Designing a minibinder against archaeal ribosomal protein eL30

Target, the archaeal large ribosomal subunit protein eL30: MDMDRALKIAMRTGKVLLGAKEAIKSIKRGQAKVVVVASNCPSWIKEKLEGVKVIEYDGLNTELGPACGKPFAVSVLTIVDPGESGLVKGKEG

Starting design, an 85-residue minibinder: MELRVEIEDGFDALEVYERLQGLVLRELPGARRRRSPGRIRARSPELEVELALEDERLRVRARLRGGSERARRAFEEMVAIVRAR

Here is the predicted structure of the unmutated complex.
Amino acid sequence: MDMDRALKIAMRTGKVLLGAKEAIKSIKRGQAKVVVVASNCPSWIKEKLEGVKVIEYDGLNTELGPACGKPFAVSVLTIVDPGESGLVKGKEG
Amino acid sequence: MELRVEIEDGFDALEVYERLQGLVLRELPGARRRRSPGRIRARSPELEVELALEDERLRVRARLRGGSERARRAFEEMVAIVRAR
Repeated sequence: MDMDRALKIAMRTGKVLLGAKEAIKSIKRGQAKVVVVASNCPSWIKEKLEGVKVIEYDGLNTELGPACGKPFAVSVLTIVDPGESGLVKGKEG
Repeated sequence: MELRVEIEDGFDALEVYERLQGLVLRELPGARRRRSPGRIRARSPELEVELALEDERLRVRARLRGGSERARRAFEEMVAIVRAR
């Protein structure tokens, strides 16, 4: 699956939260389905993403942001509702 | 006008750094950057920005000198990003 395309579909048709703080909050609320991290996400942040499936995006935070259609870097994002993207459907690499 | 802020919550610091980095790259594309991932120094005649993200802490310095609408909007956006935390 083209991850960039899937992320844009999730942004358009689903519910995606940006930022590590939002990820932690959504995990605690039981809303997080999958968390996506940039390849350069700091380890001290990744260590706190427990109890949720984590996918590593094959790119830096400066690439993940634009992949979601944002003009800024993103190290962590959370899929709450995958919409039509297929990001959570139980099969992933 | 000046913005001088230190953000000590590591999650907030990273998020604010990433938002400000995006803004600096968009508004100050010829800016000199340090090689280290957590550090940016950028300037134009109207706007100077320094970002330093170290030890889960972000220091932000910005100085608006000119009156161009673009520089003013960039500075105001920086203030808004910082104050949202």

The site on the target combines helical residues (Ala20, Lys21, Ile24, Trp44, Ile45, Lys48 and Asn61), the strand residue Leu18, and loop residues (Gly19 and Pro71 through Ser75). Every structure here is a prediction, and every binding outcome is drawn from those predictions, with no measurement behind it. Each step edits the binder's parent sequence, meaning the best design so far, and is compared with it.

Step 1. What is the effect of histidine in place of Phe11, in the binder's first helix?

Result: Computed binding goes down. A hydrophobic ring becomes smaller and more polar, but neither design docks reliably, so contacts cannot explain the drop.

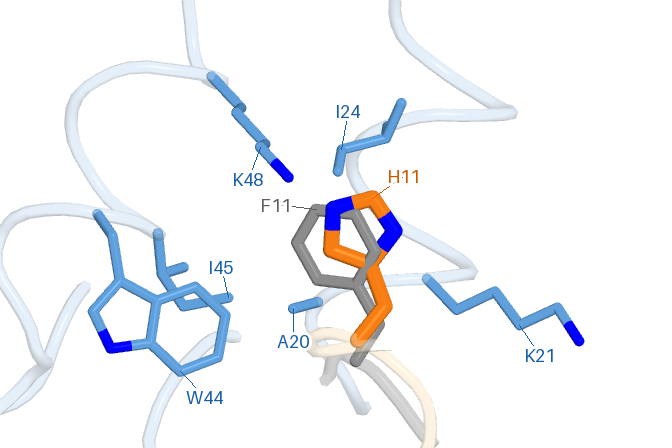
Histidine in place of Phe11, with the old side chain gray, the new one orange, and target Ala20, Lys21, Ile24, Trp44, Ile45 and Lys48 blue. In every panel, a dashed line is a polar contact in that particular model; only those that persist from model to model count as bonds in the text.

Step 2. How does tryptophan in place of Glu18, on the same helix, fare?

Result: The edit is predicted to be deleterious. It trades a carboxylate for a bulky aromatic ring, with no dependable interface before or after.

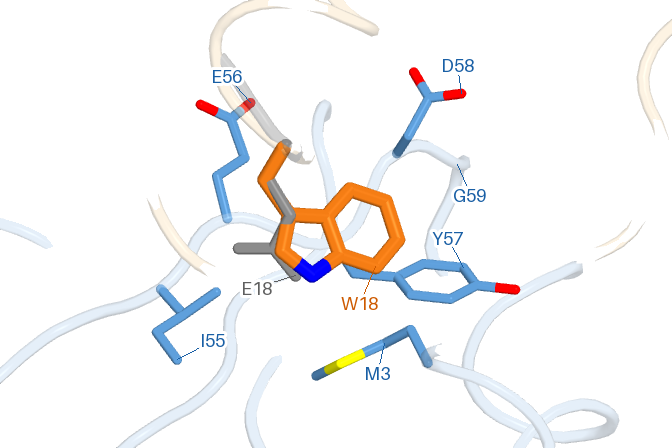
Tryptophan in place of Glu18, with the old binder overlaid on the new pose near target Met3 and Ile55 through Gly59.

Step 3. What follows from leucine in place of both Glu18 and Arg19?

Result: Computed binding falls. Two charged helix positions turn hydrophobic, and the binder's placement stays too uncertain to blame either edit.

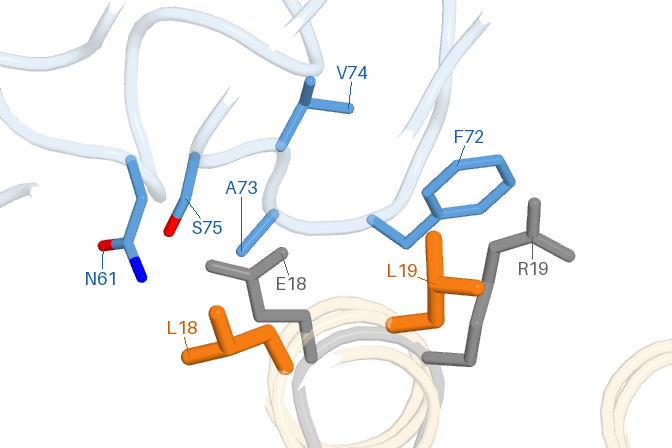
Leucines in place of Glu18 and Arg19, beside target Asn61 and Phe72 through Ser75.

Step 4. What happens with tryptophan in place of Gly10, in the first helix, and isoleucine in place of Glu56, in a loop?

Result: The pair is predicted to be deleterious. The added hydrophobic bulk yields no well-defined complex, leaving no contacts to interpret.

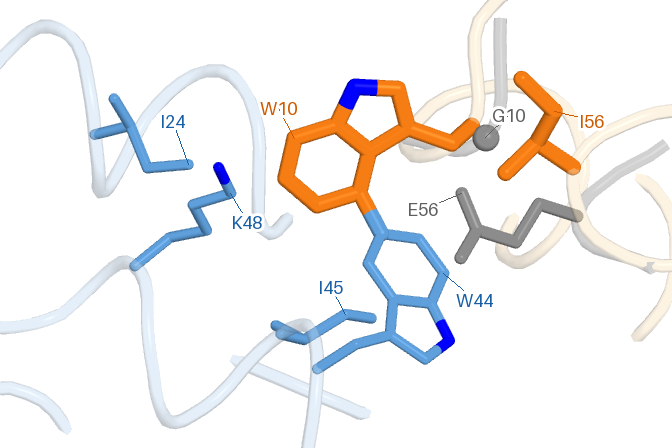
Tryptophan in place of Gly10 and isoleucine in place of Glu56, with target Ile24, Trp44, Ile45 and Lys48.

Step 5. What about glutamate in place of Phe11 with glutamine in place of Glu18?

Result: Computed binding goes down, and the starting design remains the parent sequence. A negative charge in effect moves along the helix, but the docking is still unresolved.

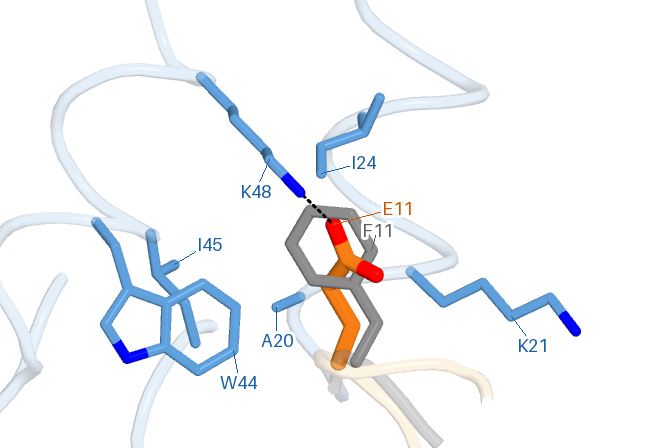
Glutamate in place of Phe11, with target Ala20, Lys21, Ile24, Trp44, Ile45 and Lys48.

Step 6. What is the effect of methionine in place of Arg33, in the second strand?

Result: Computed binding goes up, and Met33 is carried forward. The binder now takes a definite position, with its first helix against the target. Met33 itself makes no consistent contact there, so the benefit may be indirect, perhaps through the binder's own fold.

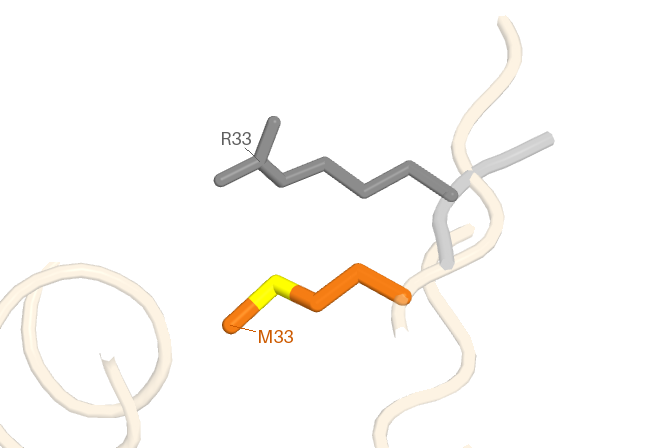
Methionine in place of Arg33, with the old binder overlaid on the new pose and no target residue near enough to draw.

Step 7. How does lysine in place of Glu18 fare?

Result: It is predicted to be strongly deleterious. In the parent sequence, Glu18 hydrogen-bonds to target Asn61 and Ser75 and rests against Ala73. With lysine, reliable docking is lost, plausibly because an ammonium group cannot accept hydrogen bonds as a carboxylate does.

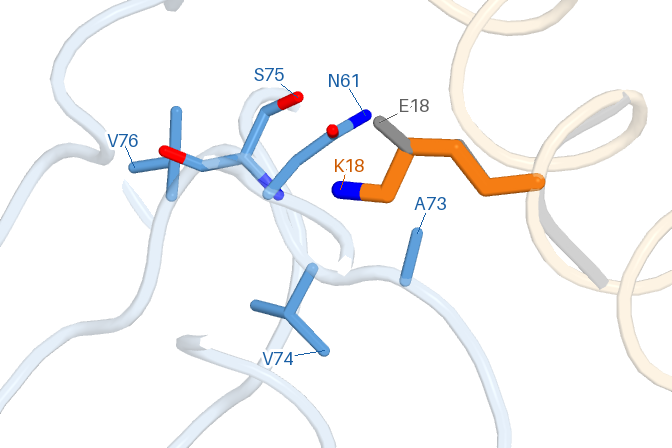
Lysine in place of Glu18, overlaid on the earlier pose, with target Asn61 and Ala73 through Val76.

Step 8. What follows from leucine in place of Arg26, further along the first helix?

Result: Computed binding goes down. Arg26 lies against target Pro71 and hydrogen-bonds to its backbone. Leucine's side chain is shorter and has no donor, which may be why the variant's placement becomes uncertain.

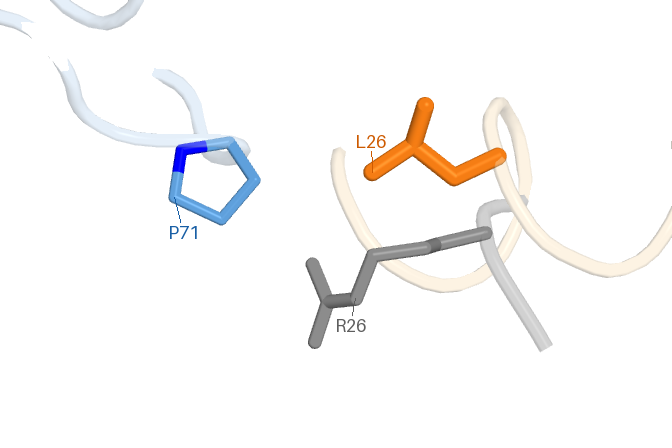
Leucine in place of Arg26, beside target Pro71.

Step 9. What happens with alanine in place of Leu14 and arginine in place of Glu15, both in the first helix?

Result: Computed binding drops sharply. Leu14 touches target Pro42, while Glu15 meets target Gly19 and hydrogen-bonds to the Ala20 backbone; the variant has no trustworthy interface. Reduced packing, the reversed charge or both could be responsible.

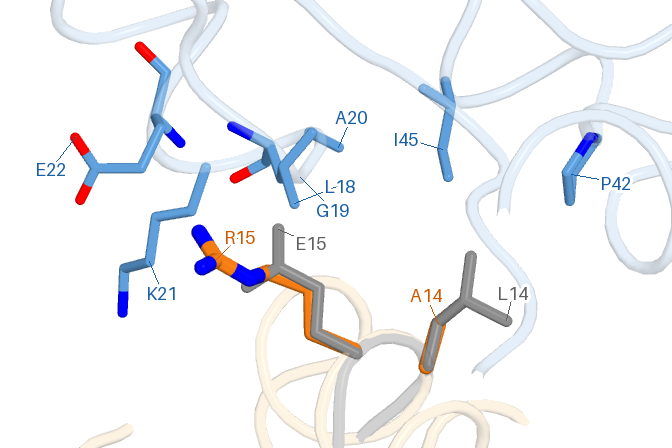
Alanine in place of Leu14 and arginine in place of Glu15, overlaid on the earlier pose, with target Leu18 through Glu22, Pro42 and Ile45.

Step 10. What about tyrosine in place of Leu14?

Result: The edit is predicted to be highly deleterious. Leucine's contact with target Pro42 gives way to an ill-defined complex. A long, rigid ring may simply not fit here.

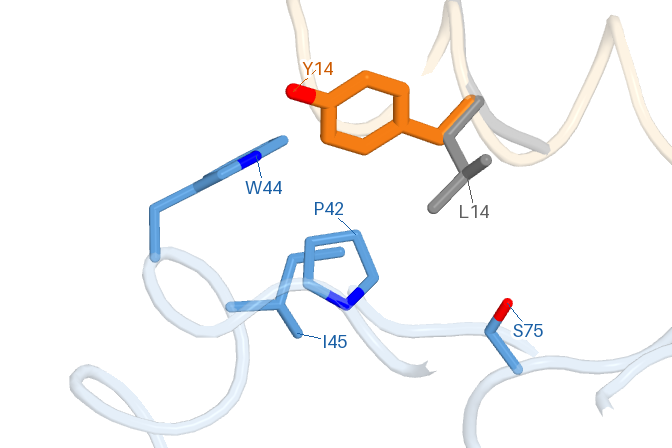
Tyrosine in place of Leu14, overlaid on the earlier pose, with target Pro42, Trp44, Ile45 and Ser75.

Step 11. How does arginine in place of the loop residue Glu56 fare?

Result: Computed binding goes up sharply, and Arg56 joins Met33 in the parent sequence. Both side chains lie against target Trp44, so the contact alone does not explain the gain. One possibility is that a positive guanidinium group suits the electron-rich indole ring better than a carboxylate does.

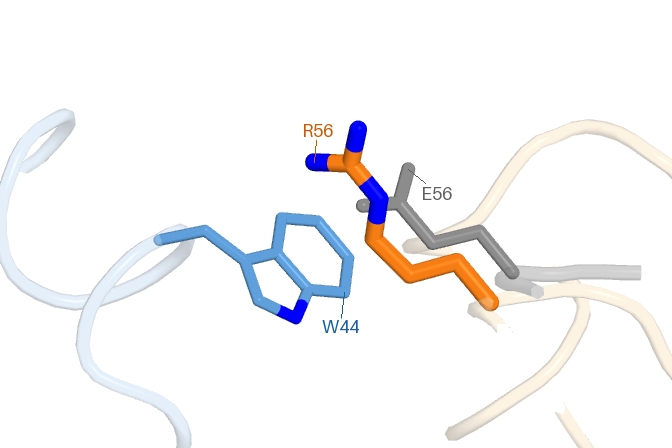
Arginine in place of Glu56, beside target Trp44.

Step 12. With Arg56 present, what is the effect of lysine in place of Glu18?

Result: Computed binding again falls steeply. Glu18 here hydrogen-bonds to target Asn61 and to both the side chain and backbone of Ser75, and sits against Ala73 and Val74. Lysine leaves the docking uncertain, suggesting that Arg56 cannot make up for this network.

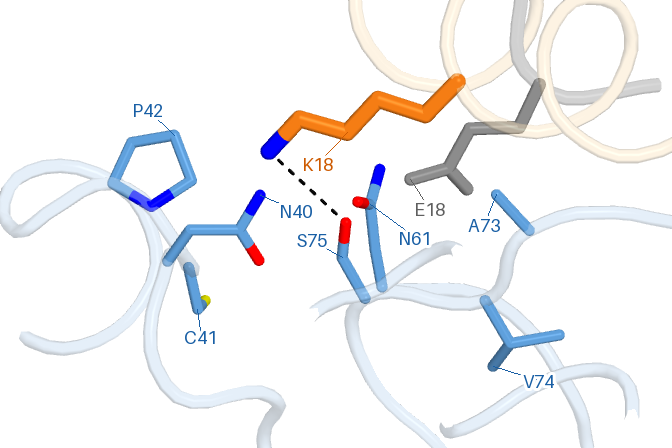
Lysine in place of Glu18, with target Asn40 through Pro42, Asn61 and Ala73 through Ser75.

Step 13. What follows from aspartate in place of Phe11?

Result: It is predicted to be strongly deleterious. Phe11 nestles among target Ala20, Lys21, Ile24, Trp44, Ile45 and Lys48, whereas aspartate makes only a salt bridge to Lys48. The ion pair appears to be poor compensation for uncovering a largely hydrophobic pocket.

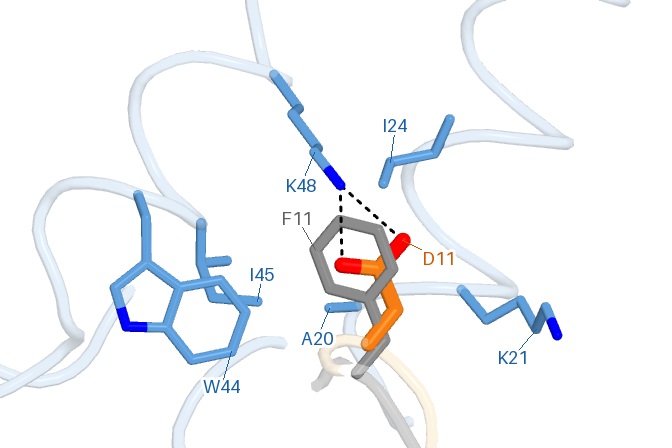
Aspartate in place of Phe11, with target Ala20, Lys21, Ile24, Trp44, Ile45 and Lys48.

Step 14. What happens with proline in place of Asp12, early in the first helix?

Result: Computed binding goes down by a wide margin. Asp12 touches target Lys21 and forms a salt bridge with it, while the variant cannot be placed with confidence. Proline removes the charge and may also disturb the helix backbone.

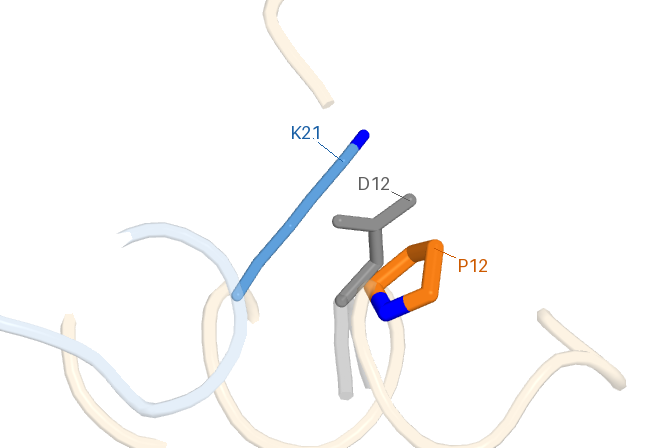
Proline in place of Asp12, beside target Lys21.

Step 15. What about alanine in place of Gly22, in the same helix?

Result: Computed binding falls sharply. Gly22 only grazes target Pro71 and Phe72. Alanine presses against Phe72, but binder Arg26 loses its hydrogen bond and packing with target Pro71, and binder Asp12 its packing with target Lys21. Even a methyl group seems enough to wedge the helix out of position.

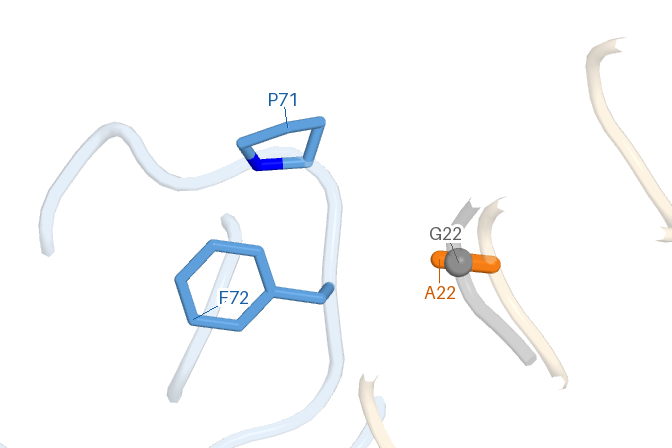
Alanine in place of Gly22, with target Pro71 and Phe72.

Step 16. How does tryptophan in place of Arg26 fare?

Result: The edit is predicted to be deleterious. Tryptophan spreads over target Pro66, Pro71 and Phe72 but gives up the hydrogen bond to the Pro71 backbone. Binder Leu14, Glu18 and Gln21 gain contacts with target Ile45, Ser75 and Asn61, respectively. Meanwhile, target Lys21 loses its salt bridge to binder Asp9 and its packing with Asp12, and binder Phe11 leaves target Ile45. The losses apparently outweigh the gains.

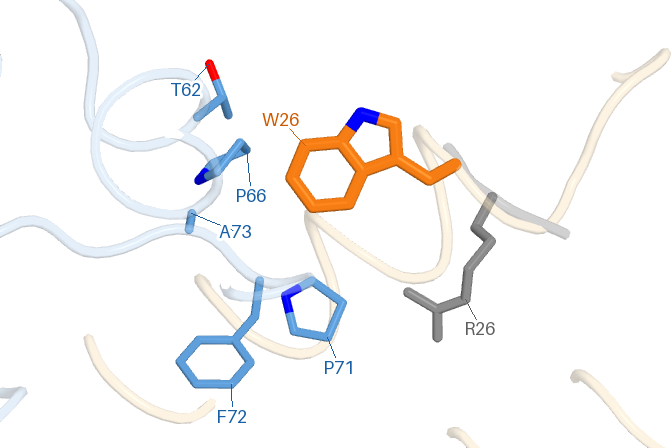
Tryptophan in place of Arg26, with the old binder overlaid on the new pose near target Thr62, Pro66 and Pro71 through Ala73.

Step 17. What follows from valine in place of Leu14 and aspartate in place of Glu15?

Result: The pair is predicted to be strongly beneficial, and both edits enter the parent sequence. Position 14 shifts from target Pro42 to Trp44 and Ile45. Glu15 by now only brushes target Leu18 and Gly19, whereas Asp15 fits against Gly19 and Ala20 and hydrogen-bonds to the backbone of Ala20 and Lys21. Binder Asp12 does lose its salt bridge to target Lys21. Shorter side chains may seat the helix more snugly, though neither edit can be credited alone.

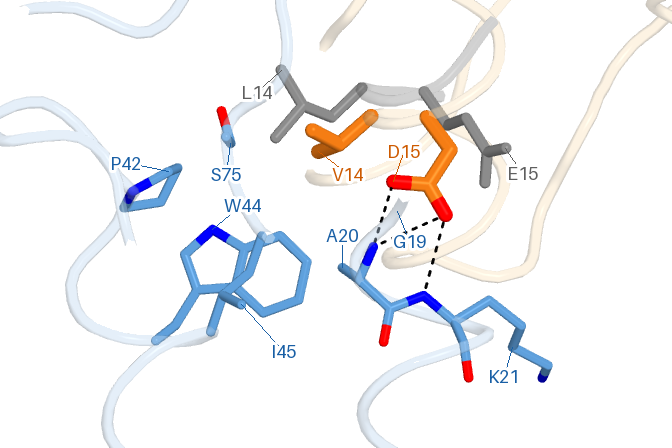
Valine in place of Leu14 and aspartate in place of Glu15, with target Gly19 through Lys21, Pro42, Trp44, Ile45 and Ser75.

Step 18. What is the effect of isoleucine in place of Gly10?

Result: Computed binding goes down steeply. Glycine scarcely reaches target Trp44 and isoleucine makes fuller contact with it, so the contacts do not account for the loss. A branched side chain might strain the start of the helix.

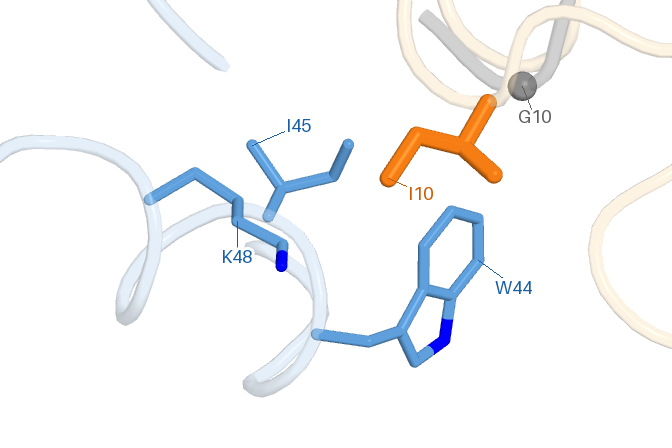
Isoleucine in place of Gly10, with target Trp44, Ile45 and Lys48.

Step 19. What happens with arginine in place of Glu18?

Result: It is predicted to be highly deleterious. Glu18 hydrogen-bonds to target Asn61 and Ser75 and lies along Ala73 through Ser75. Arginine, like lysine, leaves no dependable complex, consistent with a need for a hydrogen-bond acceptor here.

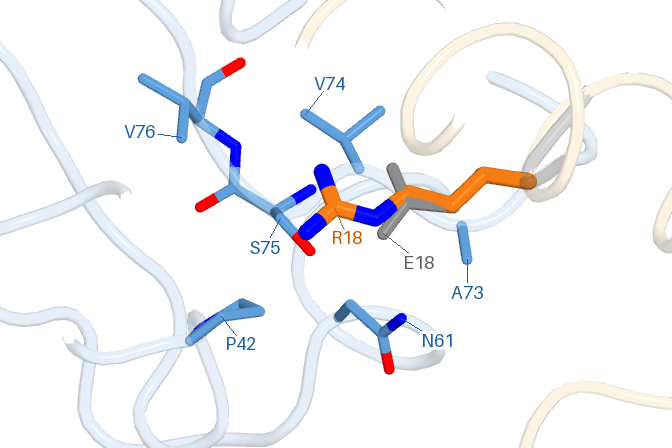
Arginine in place of Glu18, overlaid on the earlier pose, with target Pro42, Asn61 and Ala73 through Val76.

The best design overall comes from step 17 and carries Val14, Asp15, Met33 and Arg56. Its interface is confidently modelled, and its computed binding is far better than that of the starting design.

Final sequence: MELRVEIEDGFDAVDVYERLQGLVLRELPGARMRRSPGRIRARSPELEVELALEDRRLRVRARLRGGSERARRAFEEMVAIVRAR

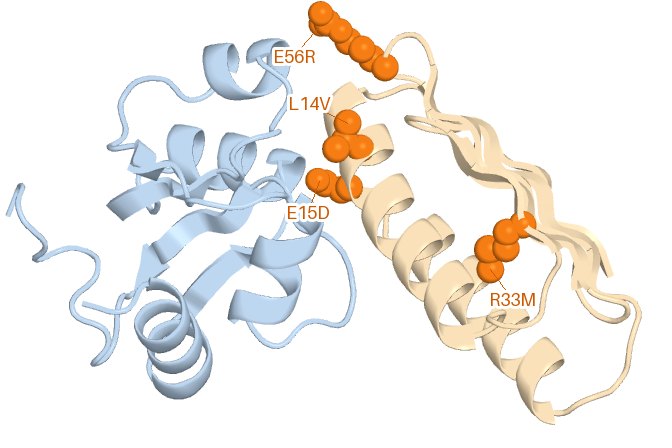
The whole final complex, with the target pale blue, the binder pale orange, and side chains that differ from the start as orange spheres.

Against this target, the predictions favor a helix that pairs hydrophobic packing with well-placed carboxylates. Binder Phe11 fills the pocket around target Ile24, Trp44 and Ile45, with the compact Val14 alongside. Binder Glu18 bonds to target Asn61 and Ser75, and the short Asp15, favored together with Val14, engages the backbone of target Ala20 and Lys21.

Around this core, the models place acidic binder Asp9 and Asp12 by target Lys21, and binder Arg19 against target Phe72. They favor arginine at position 26, reaching the backbone of target Pro71, and at position 56, against target Trp44, along with methionine at position 33, away from the interface. They disfavor a positive charge at binder position 18, a polar or acidic replacement for Phe11, tyrosine at 14, proline at 12, hydrophobic replacements for Arg26, and added bulk at Gly10 or Gly22, even when that bulk adds contact.